Q: How does a small protein cover a patch of exposed methionines and leucines while also accommodating an aspartate, an arginine and the polar backbone of nearby loops? That is the problem at this site on the phosphocarrier protein HPr from Planctomycetia.

The target sequence is: MKQTAPKYTKRVILTNEDGLHMRPATMIYECAAKFQSEVELEANGRVVGTHSVMELLLLAAIKGTVITVSAEGPDCEDAVNTIVDLISSEFPY

The starting minibinder is: SDENVSPEFRRRIIRKLRRLAREAERMYKKGELDEEVIEEAREILRELEKEAPKAAEFLREALEEAAKHEPRQAGRILSAVAELLVWLLEQ

Backbone model:
């Protein structure tokens, strides 16, 4: 019998000067792919998944935008914390 | 591994997309609407619709989303998607 998967949510402020452009979106896509949980980002009234770089770009996030990072699944806390750390560290890789 | 387009079309459209990315980036930085940038994006869309319908769909979605936002965010969307399309067409 299946049960609802655990969920976890954190908010983070985008601080990098160029906002959520190609490289940051690609890094989020690649980072989220390492987890089993389904990750969503919400900003500017839009909710997007992490399986498409195109959808991430449509979030229209710029410096100062508050991004809500949510994940549902067995590793949801690790997924959210890792993505929040990526954003808060201004995409260092 | 993208759409099959002629080398001449590919070179020309990549040049236009790179220019769009730069112009949209300026719109992002200034935060002011530049209607010439929007018109250039629409012209590129019309060309893509003829030869590269998948790329066209991406740019169409970017233009539709840009219209919902202030010029700064519109510039972010258009510049970023233009860069994505250059990358896809170079593959």
């Amino acid at each position: 019998m299946k049960q609802t998967a655990p969920k976890y949510t954190k908010r983070v402020i985008l601080t990098n000067e160029d906002g959520l452009h190609m490289r940051p979106a690609t890094m989020i896509y690649e980072c989220a792919a390492k987890f089993q949980s389904e990750v969503e980002l919400e900003a500017n009234g839009r909710v997007v998944g992490t399986h498409s770089v195109m959808e991430l770009l449509l979030l229209a996030a710029i410096k100062g935008t508050v991004i809500t990072v949510s994940a549902e699944g067995p590793d949801c806390e690790d997924a959210v914390n890792t993505i929040v750390d990526l954003i808060s560290s201004e995409f260092p890789y | 591994s993208d759409e099959n387009v002629s080398p001449e079309f590919r070179r020309r459209i990549i040049r236009k997309l790179r220019r769009l990315a730069r112009e949209a980036e300026r719109m992002y930085k200034k935060g002011e609407l530049d209607e010439e940038v929007i018109e250039e994006a629409r012209e590129i869309l019309r060309e893509l619709e003829k030869e590269a319908p998948k790329a066209a769909e991406f740019l169409r979605e970017a233009l539709e989303e840009a219209a919902k936002h202030e010029p700064r965010q519109a510039g972010r969307i258009l510049s970023a998607v233009a860069e994505l399309l250059v990358w896809l067409l170079e593959q």

A: None of these binders has been made or assayed, so every structure and outcome is a prediction. In the starting model, the binder's fourth helix lies across target His21, Met22, Met54, Leu57, Ala60 and Ile62. Its first helix faces target Asp18, and its third reaches target Arg46. Each mutant is compared with the parent, the best design so far.

Q: What happens with methionine in place of Ile77 and aspartate in place of Glu83 in the binder?

A: The calculation strongly disfavors this mutant. Both positions are on the fourth helix, where Ile77 rests against target Ala60 and Glu83 grazes target Met22. The mutant has no reliable docked arrangement, so there are no new contacts to inspect, and neither edit can be singled out.

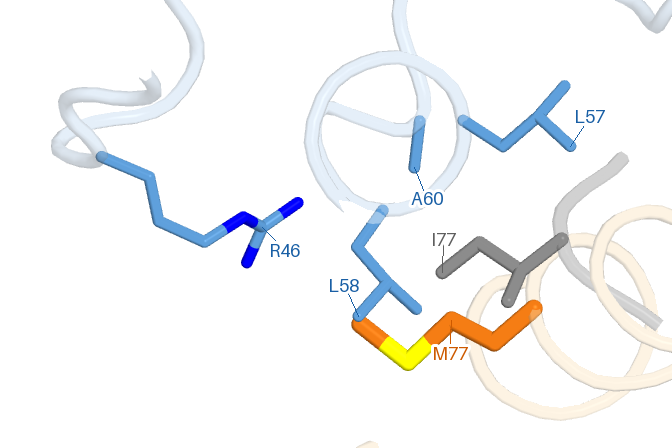
Methionine in place of Ile77 near target Arg46, Leu57, Leu58 and Ala60, with the old side chain gray, the new one orange and the target's residues blue. Each close-up shows one of several predicted models, with close polar atoms joined by dashes; some don't hold up in repeat predictions, and the text doesn't count them.

Q: What about tyrosine in place of Glu65 and proline in place of Arg76?

A: This pair is also heavily disfavored. The parent's Glu65, on the third helix, forms a salt bridge with target Arg46, while Arg76, on the fourth, hydrogen-bonds to the backbone of target Asp18. The mutant cannot be placed with confidence. It loses both charged groups, and proline may also distort the helix.

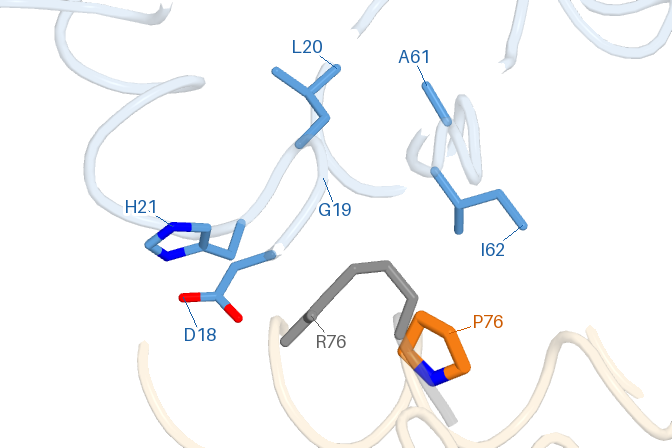
Proline in place of Arg76, laid onto the parent's pose beside target Asp18, His21 and Ile62.

Q: And tyrosine in place of Glu25?

A: The calculation favors it by a wide margin. Glu25, on the first helix, holds a negative charge close to target Asp18. Tyrosine instead lies against that aspartate and hydrogen-bonds to it, so the gain probably comes from exchanging repulsion for attraction. Binder Glu65 loses its packing against target Arg46, but this mutant becomes the parent.

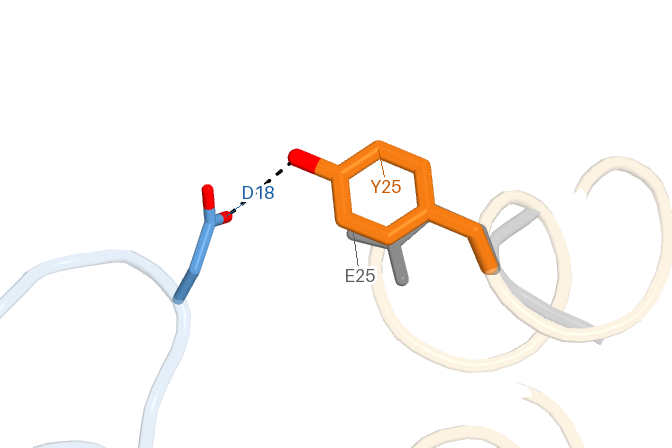
Tyrosine in place of Glu25, beside target Asp18.

Q: How does methionine in place of Glu61 fare, together with phenylalanine in place of Ile77?

A: The mutant is strongly disfavored. In the parent, Glu61 on the third helix pairs with target Arg46 and touches target Leu58, and Ile77 meets target Ala60. No dependable pose emerges after the edits. The missing charge or crowding by the ring could be responsible.

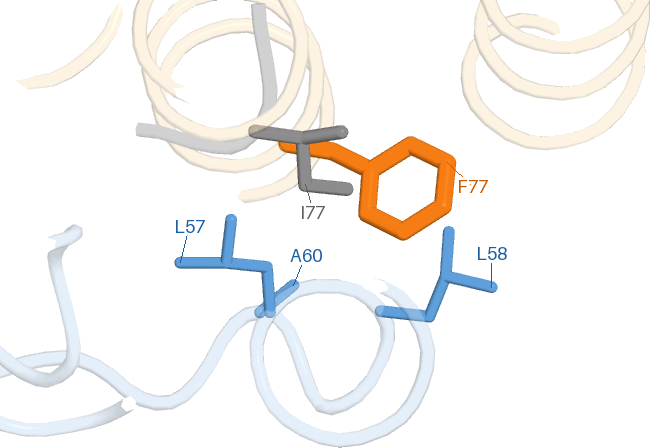
Phenylalanine in place of Ile77, near target Leu57, Leu58 and Ala60.

Q: What comes of asparagine in place of Glu83 and phenylalanine in place of Leu84?

A: Together they are sharply disfavored. Leu84, on the fourth helix, sits against target Met22, Met54 and Leu57, while Glu83 only brushes that patch. The mutant's placement is uncertain, and this pair alone cannot show which edit does the harm.

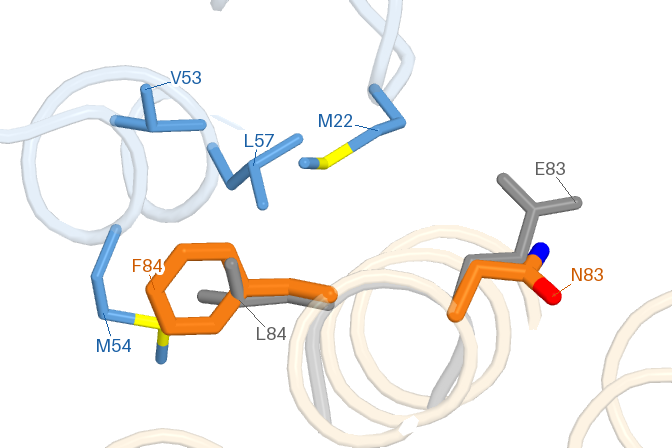
Phenylalanine in place of Leu84 and asparagine in place of Glu83, with target Met22, Val53, Met54 and Leu57.

Q: What does glutamine in place of Glu83 do by itself?

A: It is heavily disfavored by the calculation, and no convincing complex forms. Glutamine is about the size of glutamate but neutral, which suggests that the charge matters. The parent's faint contact with target Met22 does not explain so large an effect.

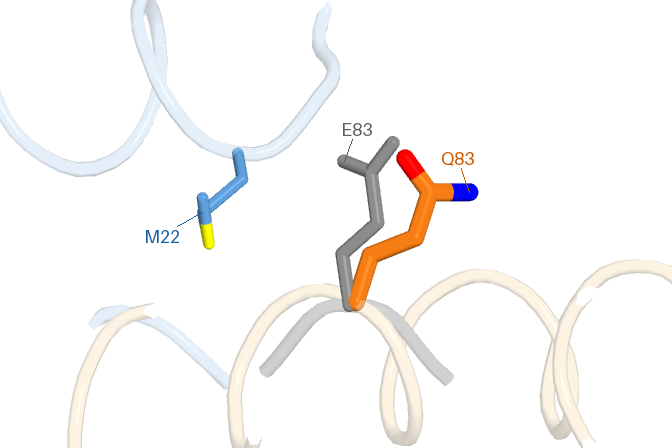
Glutamine in place of Glu83, near target Met22.

Q: Suppose the binder has proline in place of Ser6 and phenylalanine in place of Leu84?

A: That mutant is favored, and both edits pass into the parent. Phe84 keeps leucine's contacts with target Met22, Met54 and Leu57 and adds target Val53. Binder Glu65 also settles back against target Arg46. Position 6 lies in a loop and makes no lasting target contact before or after. Broader hydrophobic coverage is a plausible explanation, though the ring's effect is not isolated. The earlier loss with Phe84 now looks more attributable to replacing Glu83.

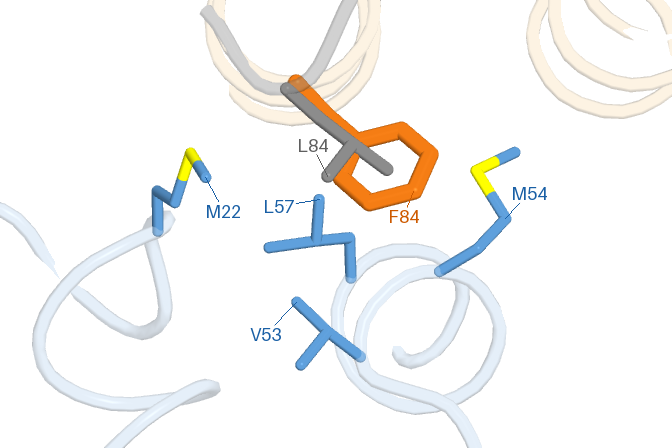
Phenylalanine in place of Leu84, with target Met22, Val53, Met54 and Leu57.

Q: What about alanine in place of Tyr28 and serine in place of Ala80?

A: The calculation strongly disfavors them. Tyr28, on the first helix, hydrogen-bonds to the backbone of target Glu17 and covers target Asp18 and Ile62. Ala80, on the fourth, lies against target His21 and Leu57. The mutant has no trustworthy pose, perhaps because it loses the ring or brings a hydroxyl against a nonpolar surface.

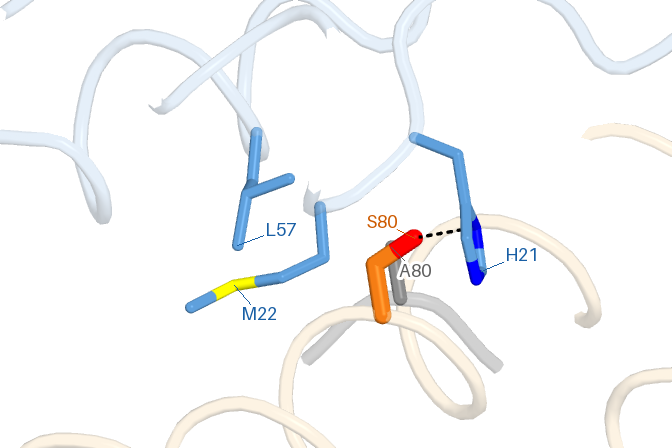
Serine in place of Ala80, near target His21, Met22 and Leu57.

Q: And isoleucine in place of Glu65, with histidine in place of Val81?

A: This mutant is disfavored by a large margin. Ile65 cannot keep the salt bridge to target Arg46. On the fourth helix, Val81 contacts target Met54 and Leu57, whereas His81 hydrogen-bonds to target Arg46 and leans on target Leu58. The binder shifts and picks up other contacts, but Tyr25 loses its hold on target Asp18, and Tyr28 its bond to target Glu17. The new contacts apparently do not repay those losses.

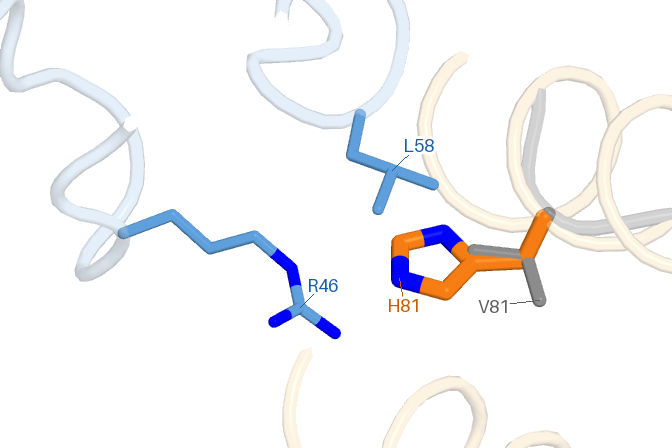
Histidine in place of Val81 near target Arg46 and Leu58, with the old binder laid onto the new pose.

Q: How do glutamine in place of Glu61 and alanine in place of Arg76 compare with the parent?

A: They are disfavored. Gln61 only skims target Leu58, which glutamate rests against. Ala76 gives up the hydrogen bond to the backbone of target Asp18 and most of the contact with target Ile62. Either loss could contribute.

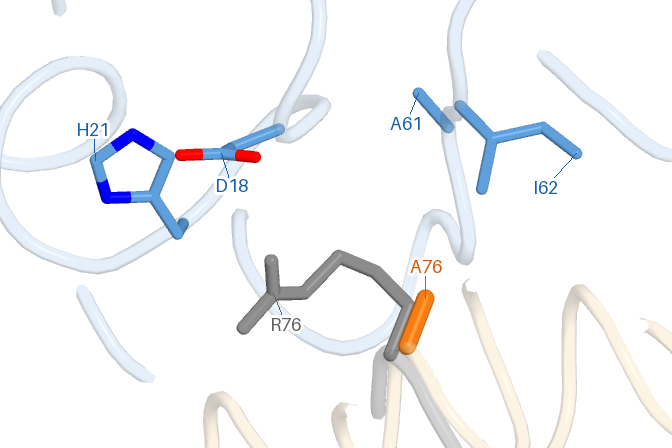
Alanine in place of Arg76, near target Asp18, His21, Ala61 and Ile62.

Q: What follows from tyrosine in place of His69 and leucine in place of Arg72?

A: The calculation heavily disfavors the combination. His69, in the loop before the fourth helix, touches target Asn44 and Ala60. Tyrosine gains a hydrogen bond to that asparagine's backbone but leaves the alanine. Leu72, on the fourth helix, meets target Ile62 as arginine does. These modest changes do not readily explain the size of the drop.

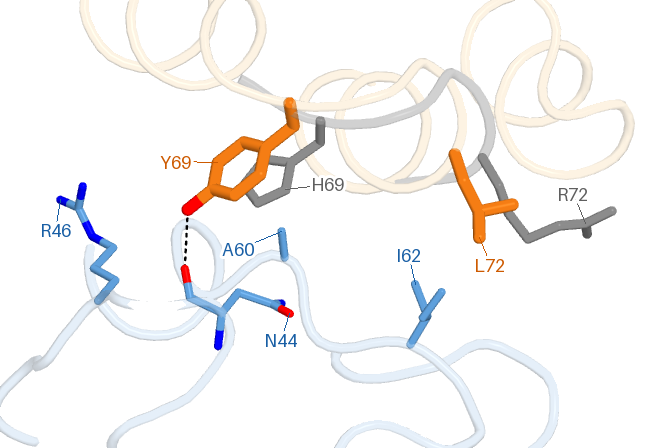
Tyrosine in place of His69 and leucine in place of Arg72, with target Asn44, Arg46, Ala60 and Ile62.

Q: What about lysine in place of Glu61 and phenylalanine in place of Glu83?

A: That pair is strongly disfavored. Lys61 largely withdraws from target Leu58, and Phe83 finds no consistent partner, even with target Met22 nearby. Reversing a charge near target Arg46 may hurt, and removing the acid at binder position 83 is already known to be costly in the predictions.

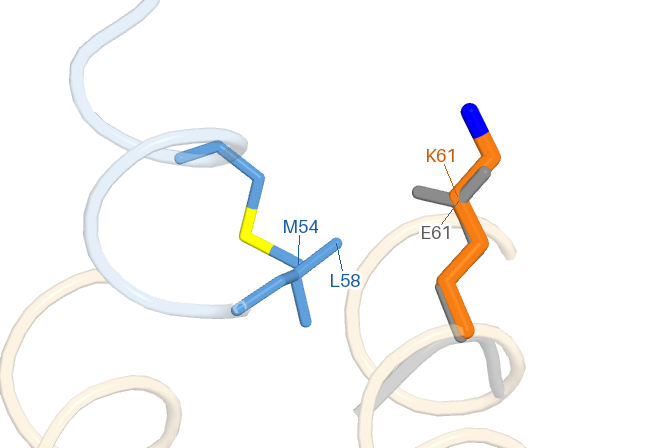
Lysine in place of Glu61, near target Met54 and Leu58.

Q: How does a mutant fare with leucine in place of Tyr28, lysine in place of His69 and alanine in place of Arg76?

A: It is sharply disfavored. Leu28 still touches target Asp18 and Ile62 but cannot bond to the backbone of target Glu17. Lys69 scarcely reaches target Asn44 and Ala60, and Ala76 loses the backbone bond to target Asp18. Binder Lys68 is no longer close to the like charge of target Arg46, but the looser fit along the target's loops seems to outweigh that relief.

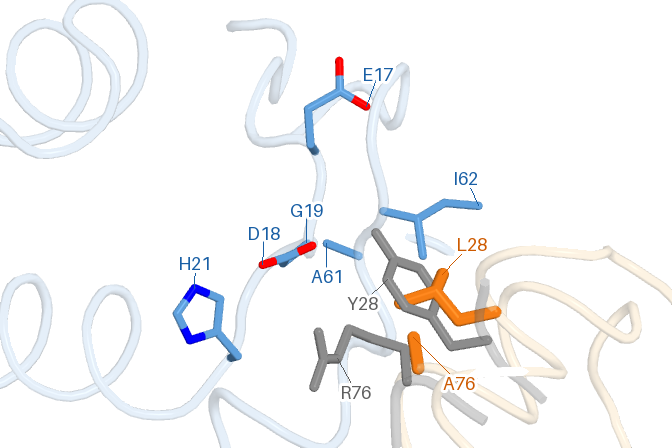
Leucine in place of Tyr28 and alanine in place of Arg76, with target Glu17, Asp18, His21 and Ile62.

Q: And tryptophan in place of Glu61, with valine in place of Phe84?

A: The calculation disfavors this by a wide margin. The parent's Glu61 touches target Leu58, and Phe84 spans target Met22, Val53, Met54 and Leu57. Valine may be too short for that patch, or tryptophan too bulky for its position, but there is no reliable pose to settle the matter.

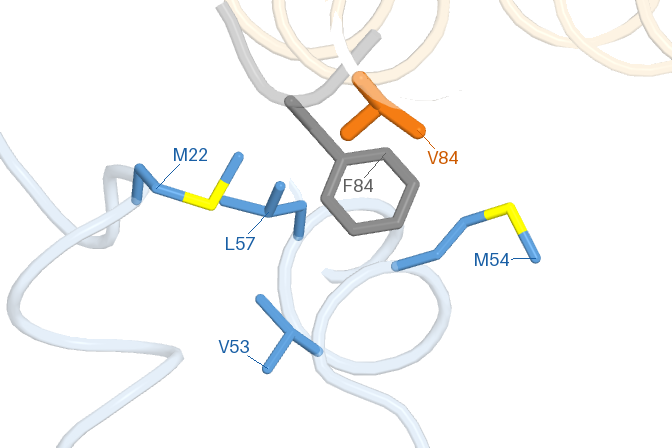
Valine in place of Phe84, with target Met22, Val53, Met54 and Leu57.

Q: What happens with glutamate in place of Gln73 and serine in place of Val81?

A: The mutant is heavily disfavored, and its position on the target is unresolved. Gln73, on the fourth helix, hydrogen-bonds to the backbone of target Ala60, and Val81 lies against target Met54 and Leu57. Glutamate lacks glutamine's hydrogen-bond donor, and serine offers little nonpolar surface, so either could be a mismatch.

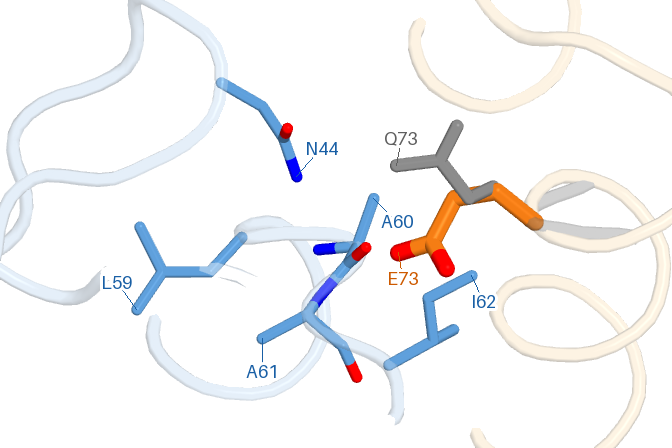
Glutamate in place of Gln73, laid onto the parent's pose near target Asn44, Ala60 and Ile62.

Q: What about aspartate in place of Phe58, glutamine in place of His69 and valine in place of Ile77?

A: The calculation favors this mutant, and all three edits carry forward. Asp58, on the third helix, still touches target Met54. Gln69 trades histidine's packing for a hydrogen bond to the backbone of target Asn44. Val77 keeps target Ala60 and adds target Leu58, while binder Glu65 loses its packing against target Arg46. A smaller residue at position 77 may let the helix seat better, which would fit the losses with methionine and phenylalanine, but each of those mutants has another edit too, and credit here is shared.

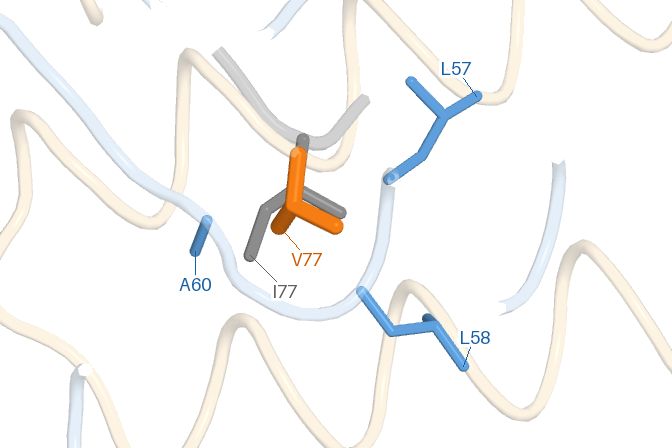
Valine in place of Ile77, near target Leu57, Leu58 and Ala60.

Q: How about glutamine in place of Tyr28 and phenylalanine in place of Arg76?

A: The calculation is about indifferent, so the parent stays. Gln28 loses tyrosine's hydrogen bonds to the backbone of target Glu17 and Asp18, and binder Val77 slips off target Ala60. Phe76 gives up arginine's backbone bond but spreads over target Gly19, Leu20, His21, Ala60 and Ile62. That wider packing may offset the losses.

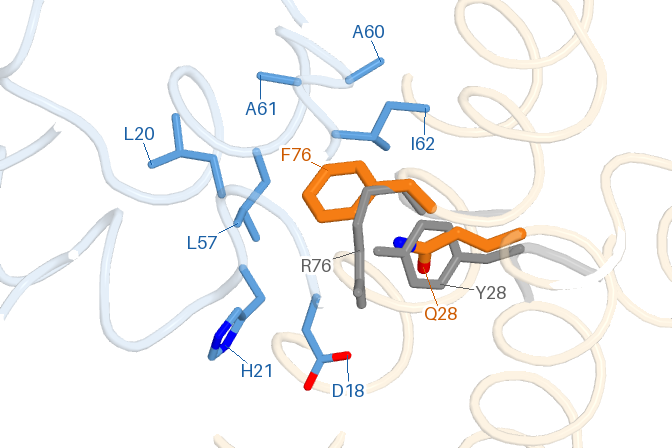
Phenylalanine in place of Arg76 and glutamine in place of Tyr28, with target Asp18, Leu20, His21, Ala60 and Ile62.

Q: What comes of phenylalanine in place of Tyr28 and glycine in place of Ala80?

A: The pair is favored, giving a new parent. Phe28 stays against target Asp18 and Ile62 without tyrosine's hydrogen bonds, and Gly80 only grazes target Leu57. Elsewhere, binder Lys29 gains a salt bridge with target Asp18, and Arg76 reaches target Gly19. Trimming both residues may let their neighbors settle closer to this loop, though the two effects cannot be separated.

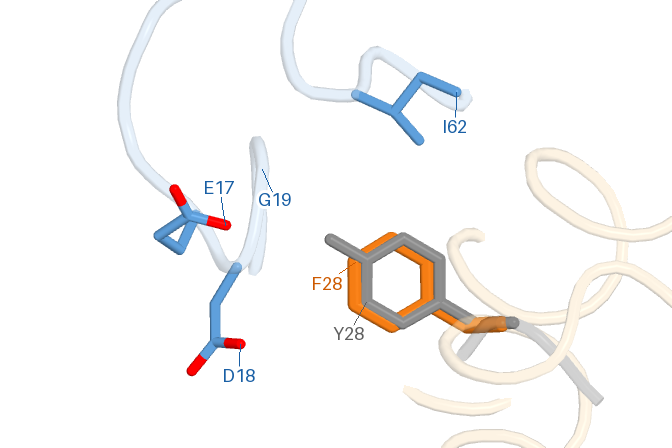
Phenylalanine in place of Tyr28, with target Glu17, Asp18, Gly19 and Ile62.

Q: And lysine in place of Arg76?

A: It is strongly disfavored by the calculation. Lysine retains the backbone bond to target Asp18 and the contacts with target Ala60 and Ile62, but loses target Gly19 and His21. The salt bridge from binder Lys29 also disappears. Charge alone seems insufficient. Arginine's broad, flat end probably supplies useful packing, which would also fit the tolerance for phenylalanine here.

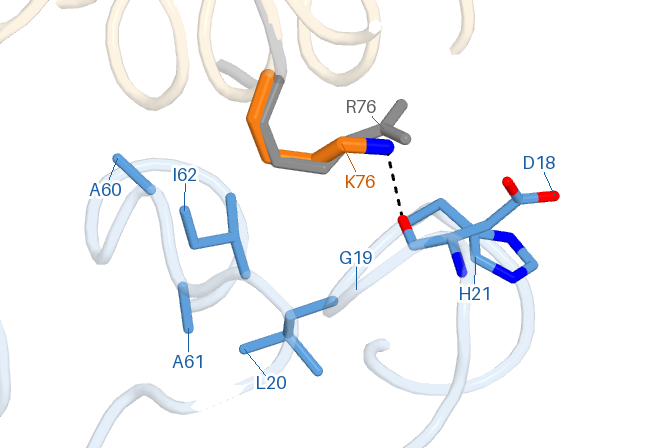
Lysine in place of Arg76, with target Asp18, Gly19, His21, Ala60 and Ile62.

Q: Which design is best overall?

A: It is the parent carrying Pro6, Tyr25, Phe28, Asp58, Gln69, Val77, Gly80 and Phe84. The calculation strongly favors it over the start, and its interface is predicted with confidence.

Its sequence is: SDENVPPEFRRRIIRKLRRLAREAYRMFKKGELDEEVIEEAREILRELEKEAPKAAEDLREALEEAAKQEPRQAGRVLSGVAEFLVWLLEQ

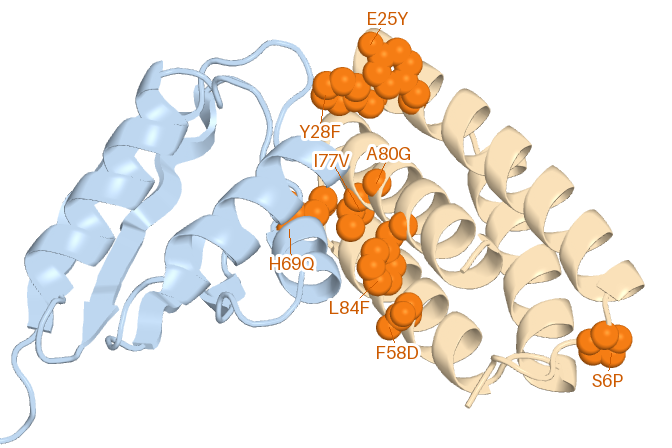
The whole final complex, with the target pale blue, the binder pale orange and the side chains that differ from the start as orange spheres.

Q: What does this target want from a binder?

A: The clearest preferences come from single edits. The predictions favor tyrosine over an acid at binder position 25, facing target Asp18, and arginine over lysine at 76, lying along the same target loop. They also favor keeping Glu83, for reasons its contacts do not reveal.

The other preferences rest on combined edits and are less certain. The predictions favor an aromatic ring at binder position 84 over target Val53, Met54 and Leu57, and another at 28 against target Asp18 and Ile62. Between these, they favor compact residues, with valine at 77 and 81 and glycine at 80. At the polar edge, binder Gln69 bonds to the backbone of target Asn44, and binder Glu65 pairs with target Arg46.

The same results argue against long or bulky side chains at binder position 77, polar ones at 80 or 81, proline or alanine at 76, and replacing Glu61. Overall, they favor a close-fitting helix over the nonpolar center, flanked by side chains that complement the target's charges and exposed backbone.